# Mutations in a minibinder against a polymerase beta nucleotidyltransferase domain

Target sequence: MHGNHTEYKSIAAMDKREAIDKVKAYKVLIKEYFPVEKVYLFGSYAKGSFREDSDIDVAVVVNHIEGDYFSIHPLLWKLRRQVDDRIEPVLIERDSDDSDFLEEVSKYGIEIG

Starting binder sequence: PSFREIFKERILHVKAAAFTRHLIKRVKELRAQGEEVNEEELIDYYLARFQPPVSLPELKRVAMERLAAQ

Modelled complex:
């Protein structure tokens, strides 16, 4: 392992705080494009069980999508590149959600304010 | 299957449900406009534009099952 202590620190030290900060930036960015209701950090970063190659799992909650879903979904993936490629967005429409996944995420995830 | 695989399966189903819900809406819109719609071709068209790391074969399978149940 040579040289760049900053690179070494980033790999070893990307922690929950850094993940939260990245998701905050992502929330600000995506709100420019759609009426985002809430954003949650969930998965391994929320539980503290992350590894250096773990995805940053992000639930993006809207009430419903009135526009073209097939344009909006790829846009979410495009926009993550401006923040962090480890972000894995899951778009959830509250009005159409019939699973317990949103309830679980809202209960055990970290809401990003 | 590991806990991570089970968690990813739940995410797959959430994404598949959303994809399928909007696909059904689009099919109905096109047919209401008088268009002939080949459902599998429309699925393939949208999947080609759908870039996220999702199991695309499983997404297509779920979409086809839900459309057939209409």
């Amino acid at each position: 392992m040579h040289g760049n202590h900053t690179e070494y620190k980033s790999i070893a030290a990307m922690d929950k705080r850094e993940a939260i900060d990245k998701v905050k930036a992502y929330k600000v960015l995506i709100k420019e494009y759609f009426p985002v209701e809430k954003v949650y950090l969930f998965g391994s970063y929320a539980k503290g069980s992350f590894r250096e190659d773990s995805d940053i799992d992000v639930a993006v909650v809207v009430n419903h999508i009135e526009g073209d879903y097939f344009s909006i979904h790829p846009l979410l993936w495009k926009l993550r590149r401006q923040v962090d490629d480890r972000i894995e967005p899951v778009l959830i429409e509250r009005d159409s959600d019939d699973s317990d996944f949103l309830e679980e995420v809202s209960k055990y995830g970290i809401e990003i304010g | 299957p590991s806990f991570r695989e089970i968690f990813k399966e739940r995410i797959l189903h959430v994404k598949a449900a959303a994809f399928t819900r909007h696909l059904i809406k689009r099919v109905k819109e096109l047919r209401a406009q008088g268009e002939e719609v080949n459902e599998e071709e429309l699925i393939d068209y949208y999947l080609a534009r759908f870039q996220p790391p999702v199991s695309l074969p499983e997404l297509k399978r779920v979409a086809m099952e839900r459309l057939a149940a209409q």

The target was a polymerase beta nucleotidyltransferase domain-containing protein from a termite gut metagenome, and the sequence shown may be one domain of it. All structures and binding effects were computed rather than measured, and may be mistaken.

Helix 1 of the 70-residue binder lay across target F42, V90 and F101 and continued to target Y69 and F70. Along it, binder R10 formed salt bridges with target D100 and E104, and binder R21 with target E93. Y46 in binder helix 2 also met target F70, while the following loop rested on target Y69, H73 and W77. The starting binder served as the first running best.

## Design 1: K15E

Binder K15, in helix 1, only grazed target Y69, W77, P89 and V90. Our calculations indicated that K15E favored complex formation with the target. The glutamate formed a hydrogen bond to target H73, suggesting that a shorter, hydrogen-bond-accepting side chain suited this spot better than a long cation. The mutation was carried forward.

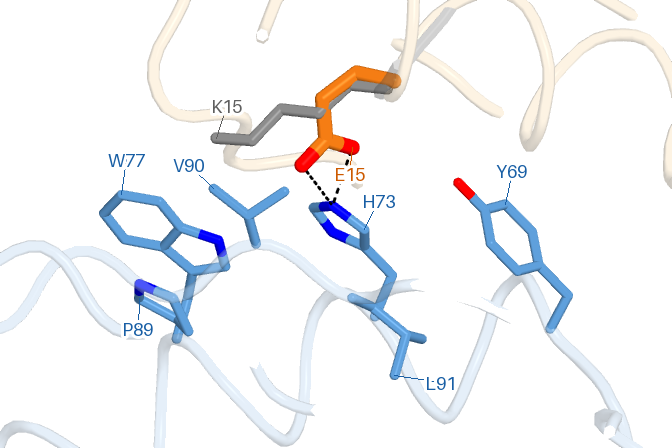
K15E near target Y69, H73, W77 and P89, with the old side chain in gray, the new one in orange and target residues in blue. In every panel, a dashed line is a polar contact in that particular model; some don't hold up in repeat predictions, and the text doesn't count them.

## Design 2: F7L

F7, earlier in binder helix 1, lay against target F42 and F101. Predicted affinity after F7L stood above that of the running best. Leucine touched the same two rings, so the contacts did not explain the gain, although a smaller aliphatic group may have fitted them more easily. F7L was retained alongside K15E.

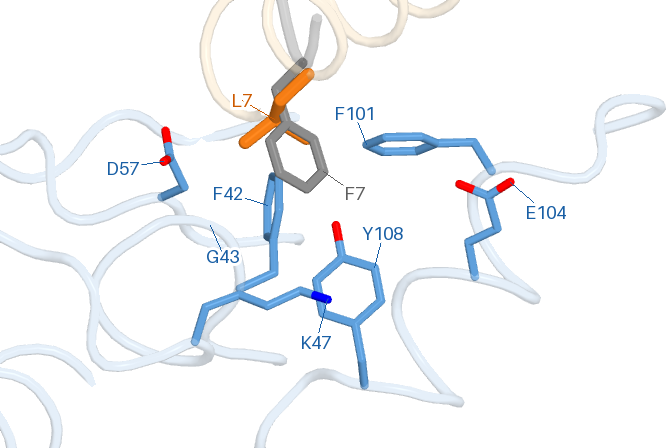
F7L with target F42, F101 and surrounding residues.

## Design 3: F3Y

Near the binder's amino terminus, F3 rested on target G43 and K47. It would seem from the models that F3Y left affinity for the target where it was. Tyrosine kept both contacts, and its hydroxyl apparently found no useful partner. The mutation was not retained.

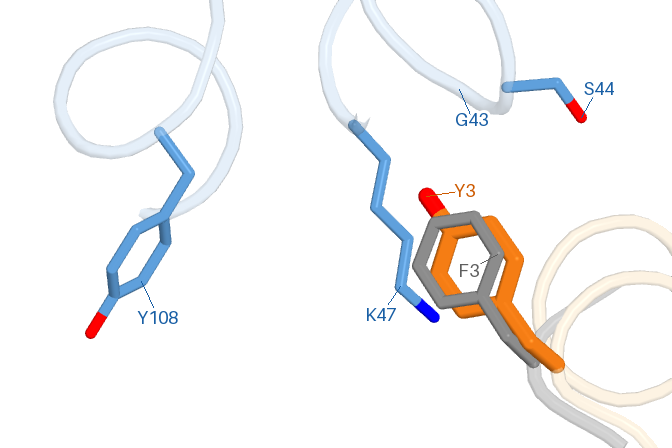
F3Y beside target G43, S44, K47 and Y108.

## Design 4: P53A

Binder loop residue P53 leaned on target W77. P53A was calculated to be neutral toward complex formation. Alanine still reached the tryptophan, suggesting that a small nonpolar group sufficed without the proline ring. The running best kept P53.

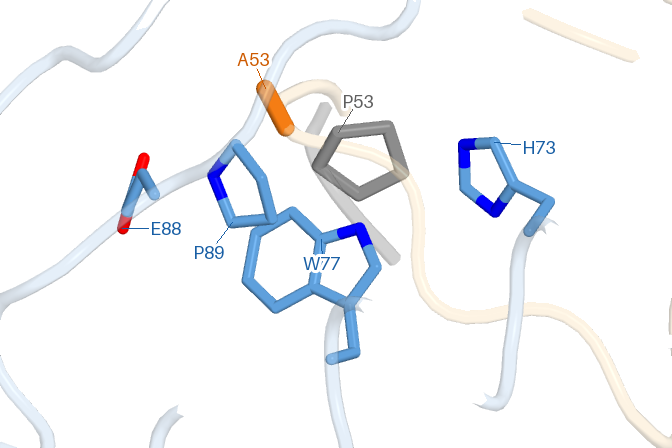
P53A with target H73, W77, E88 and P89.

## Design 5: Y46F

Y46F removed the hydroxyl from a binder helix 2 residue that contacted target F70. Modelled affinity stood level with that of the running best. Phenylalanine preserved the contact, although binder L23 no longer reached F70. The hydroxyl appeared dispensable, but the mutation was not adopted.

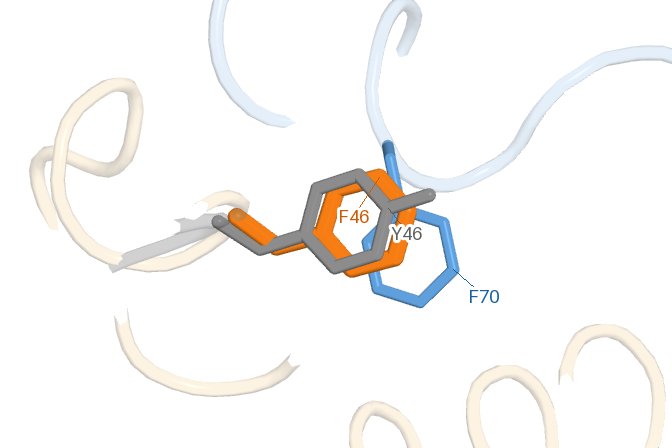
Y46F next to target F70.

## Design 6: A18W

The methyl group of A18, in binder helix 1, sat against target Y69. A18W appeared to leave predicted affinity lower. This occurred even though tryptophan touched target Y69, I92, E93, S96 and D97 and hydrogen-bonded to the L91 backbone, while binder R21 gained a hydrogen bond to target S96. The added contacts did not explain the decline; crowding or the partial burial of acidic groups may have outweighed them. Alanine was kept.

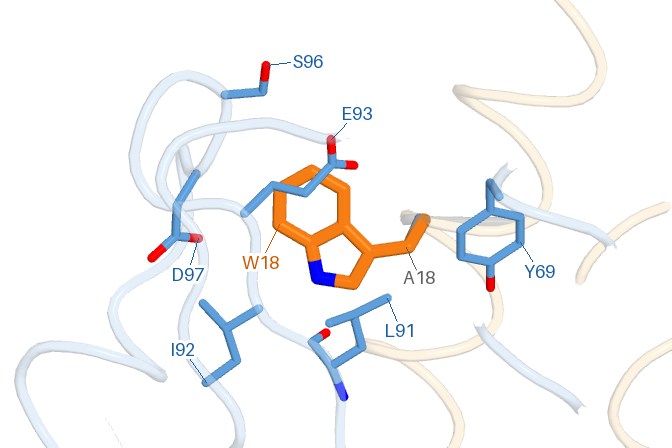
A18W among target Y69, L91, I92, E93, S96 and D97.

## Design 7: H22M

H22, in binder helix 1, contacted target I65, Y69, F70 and E93, and hydrogen-bonded to E93. Our calculations indicated that H22M disfavored complex formation. Methionine maintained the contacts with I65, Y69 and F70 but lost E93, and binder F19 parted from target Y69. Histidine probably suited this boundary between aromatic and acidic surface because it offered both a ring and a hydrogen bond donor. It remained in place.

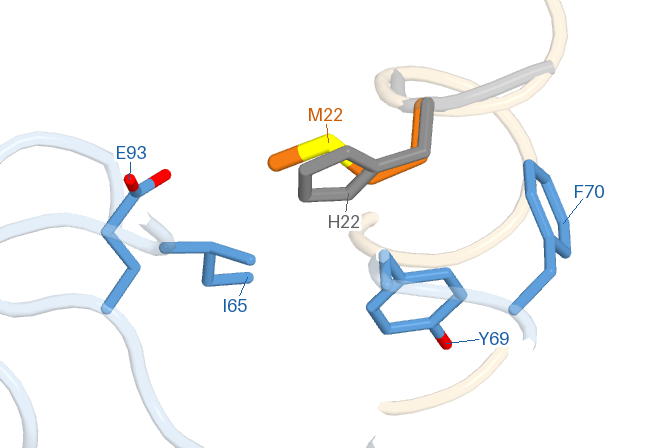
H22M with target I65, Y69, F70 and E93.

## Design 8: I11F

I11, in binder helix 1, nestled among target F42, V90 and F101. Computed affinity after I11F stood far below that of the running best. Phenylalanine retained only the V90 contact, and binder L23 lost target F70. The rigid ring was probably too large or poorly shaped for the space that isoleucine filled. The mutation was discarded.

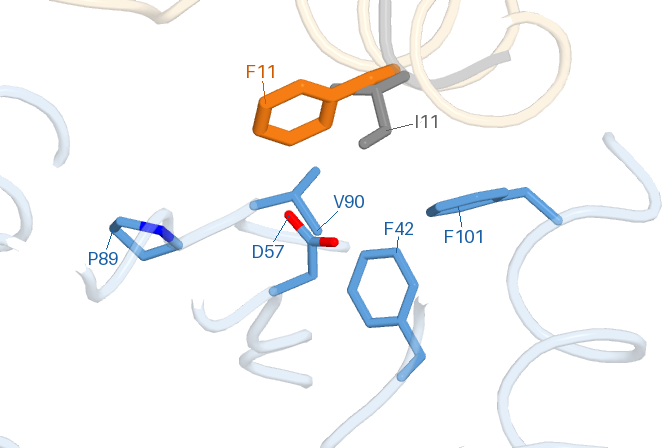
I11F with target F42, V90, F101 and their neighbors.

## Design 9: E15K

E15K restored the original lysine in place of the binder glutamate that hydrogen-bonded to target H73. The reversion seemed to leave modelled affinity lower. Lysine only skimmed target Y69, H73, W77, P89 and V90. Binder K8 also lost its salt bridges to target D55 and E88, and binder L23 its contact with target F70. As in design 1, a cation appeared ill-suited here, and E15 stayed.

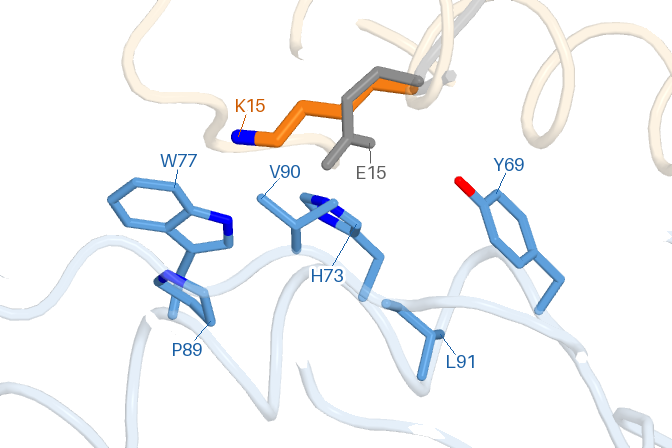
E15K near target Y69, H73, W77, P89 and V90.

## Design 10: I11L

I11L placed an isomer of the binder isoleucine at the site formed by target F42, V90 and F101. The calculations indicated that it was neutral toward complex formation. Leucine held all three contacts; elsewhere, binder F50 gained target F70 and binder K8 lost its salt bridge to target D55. Together with I11F, this suggested that the site tolerated different branching more readily than aromatic bulk. The running best kept I11.

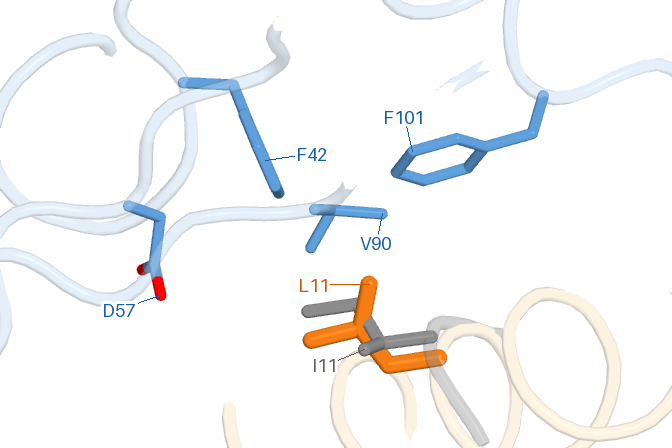
I11L with target F42, D57, V90 and F101.

## Design 11: V14I

V14, one turn further along binder helix 1, touched target F101. Predicted affinity after V14I matched that of the running best. Isoleucine met the same ring, and its extra carbon reached no new partner, which may explain the lack of benefit. Valine was retained.

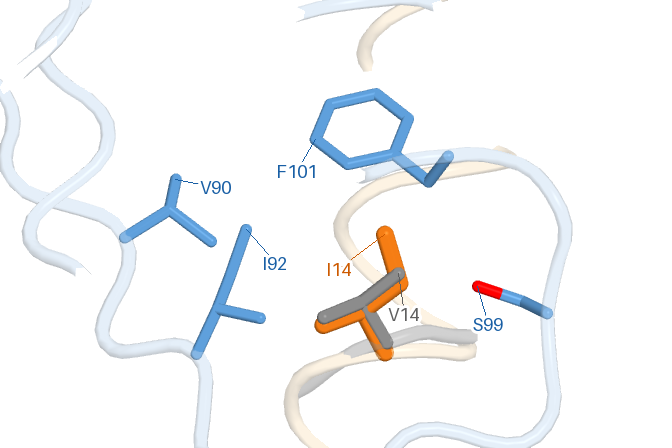
V14I near target V90, I92, S99 and F101.

## Design 12: P52H

In the running best, binder loop residue P52 made only marginal contact with target W77. It would seem that P52H left computed affinity unchanged. Histidine settled against W77 while binder Q51 lost its packing there, so one contact may simply have replaced another. The mutation was not carried forward.

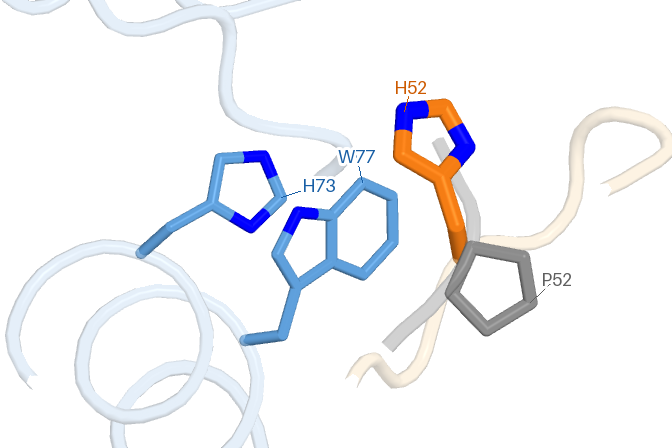
P52H beside target H73 and W77.

## Design 13: R21Q

R21, in binder helix 1, formed a salt bridge with target E93 and lay against target S96. R21Q was calculated to disfavor complex formation. Glutamine merely brushed S96, and binder H22 no longer packed against E93. Arginine's charge and reach were probably both useful at this acidic edge, and it was kept.

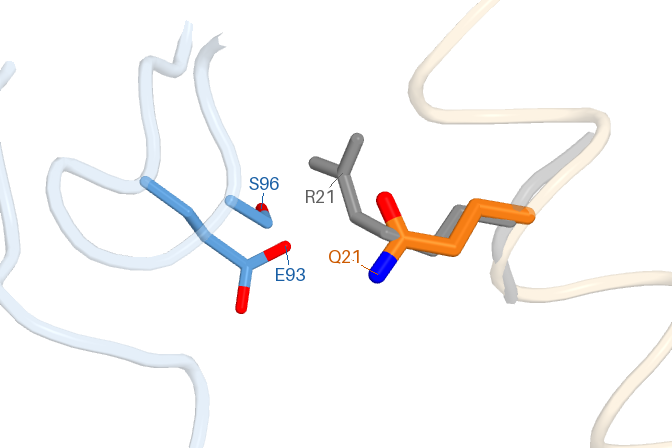
R21Q with target E93 and S96.

## Design 14: P52T

P52T put threonine in place of the binder proline at the fringe of target W77. Modelled affinity afterward exceeded that of the running best. Threonine itself scarcely reached W77, but binder Q51 gained a backbone hydrogen bond with target H73. Three binder residues lost interactions: K8 its salt bridge to target D55, E15 its hydrogen bond to target H73, and F19 its contact with target Y69.

Threonine may have allowed a more favorable loop conformation, although P52H suggested that removing proline was not enough by itself. P52T joined K15E+F7L in the running best.

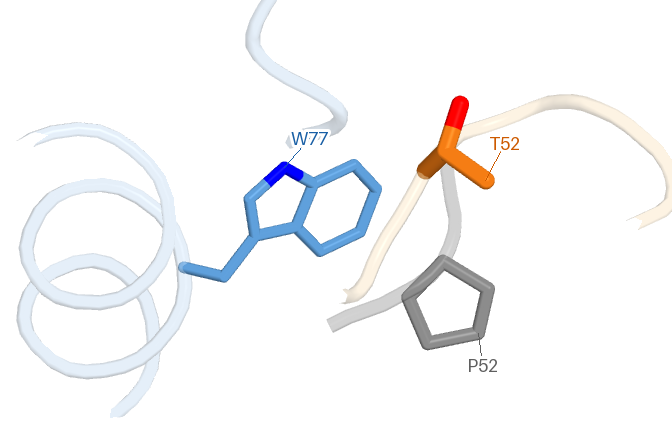
P52T next to target W77.

## Design 15: F19M

F19, in binder helix 1, now rested on target F70 alone. F19M appeared to leave predicted affinity where it was. Methionine kept that contact, while binder H22 gained target I65 and binder L23 gained target F70. A flexible hydrophobic side chain thus seemed able to stand in for the ring. The running best was unchanged.

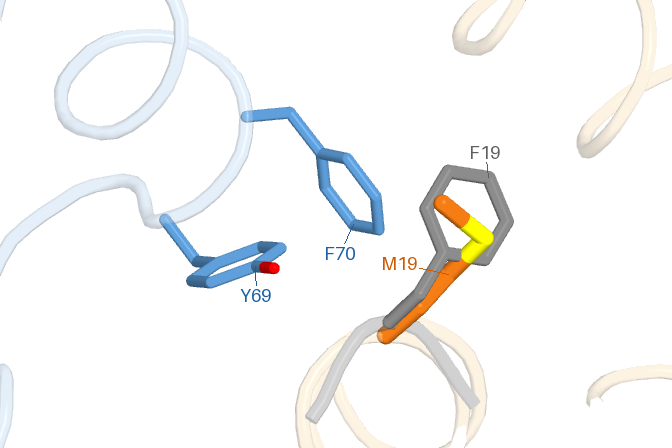
F19M with target Y69 and F70.

## Design 16: F3Y

F3Y was tried again, now with P52T present and binder F3 still against target G43 and K47. Our calculations again indicated a neutral effect on complex formation. Tyrosine made the same contacts, consistent with a hydroxyl that contributed little in either background. Phenylalanine stayed.

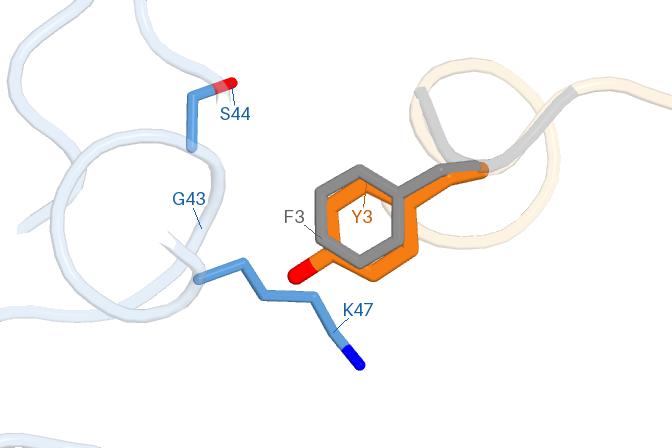
F3Y with target G43, S44 and K47.

## Design 17: F3Q

F3Q exchanged the binder ring on target G43 and K47 for a polar amide. Computed affinity stood level with that of the running best. Glutamine lost G43 and only grazed K47, which implied that packing at this end of the helix mattered little. The mutation was not adopted.

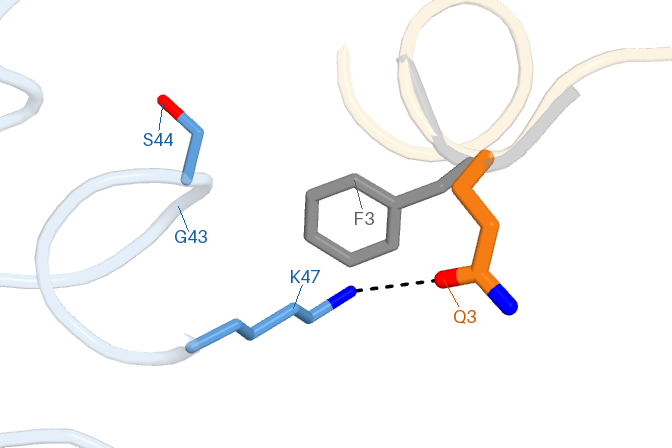
F3Q beside target G43, S44 and K47.

## Design 18: E15M

Following P52T, binder E15 had only glancing contacts with target Y69, H73, V90 and L91. E15M seemed to leave modelled affinity as it was. Methionine lightly touched Y69 and H73. Binder K8 regained its salt bridge to target D55, and binder F19 and H22 reached target Y69 and I65, respectively. A negative charge was apparently unnecessary in this background, though E15 was retained.

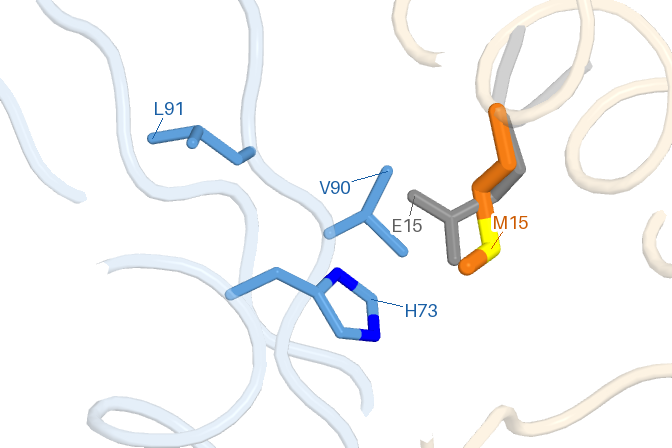
E15M near target H73, V90 and L91.

## Design 19: E15R

E15R reversed the charge of the same binder glutamate, loosely placed by target Y69, H73, V90 and L91. The calculations indicated that it disfavored complex formation. Arginine lay against target W77 and hydrogen-bonded to the target P89 backbone, while binder F19, F50 and T52 gained contacts with target Y69, P74 and W77, respectively. However, binder Q51 lost its backbone hydrogen bonds with target H73 and W77, along with its packing on W77.

Arginine may have competed with the loop for this surface. Since lysine also fared poorly and methionine was tolerated, positive charge may have been a shared liability. E15R was discarded.

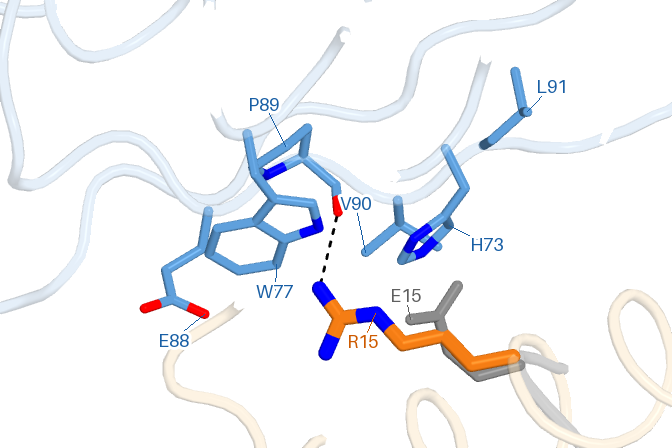
E15R among target H73, W77, E88 and P89.

## The combination F7L+K15E+P52T

The best binder overall was design 14, carrying F7L+K15E+P52T. Its predicted binding ranked far above that of the starting binder, and its interface was modelled with confidence.

Final sequence: PSFREILKERILHVEAAAFTRHLIKRVKELRAQGEEVNEEELIDYYLARFQTPVSLPELKRVAMERLAAQ

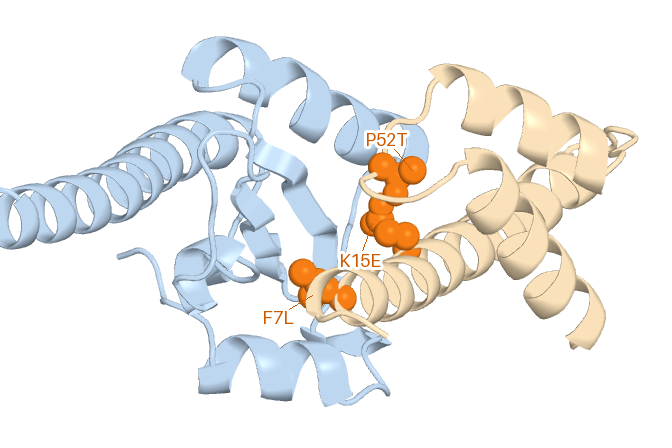
The whole final complex, with the target in pale blue, the binder in pale orange and the side chains of F7L+K15E+P52T as orange spheres.

## What the predictions favored

The predictions favored a helix presenting medium-sized aliphatic side chains to target F42, V90 and F101. In the final model, binder L7 met F42, I11 met F42 and V90, and V14 met F101. Leucine was preferred to phenylalanine at position 7, isoleucine or leucine served at 11, and valine or isoleucine at 14. Against target Y69 and F70, the models favored a small residue at binder position 18 and accepted phenylalanine or methionine at 19 and tyrosine or phenylalanine at 46.

Polar contacts bordered this surface. Binder R21 and H22 both engaged target E93, and the replacement tried at each lowered predicted affinity. Binder R4, K8 and R10 paired with target D55, E88 and E104, respectively, but were never mutated. In the binder loop, F50, Q51 and P53 covered target H73 and W77, and threonine was favored at 52, possibly because it supported the backbone hydrogen bonding of Q51. Positions 3 and 53 tolerated the mutations tried, and position 15 accepted glutamate or, with T52 present, methionine.

The predictions argued most strongly against phenylalanine at binder position 11. They also argued against tryptophan at 18, lysine or arginine at 15, and side chains at 21 or 22 that gave up the polar interactions with target E93.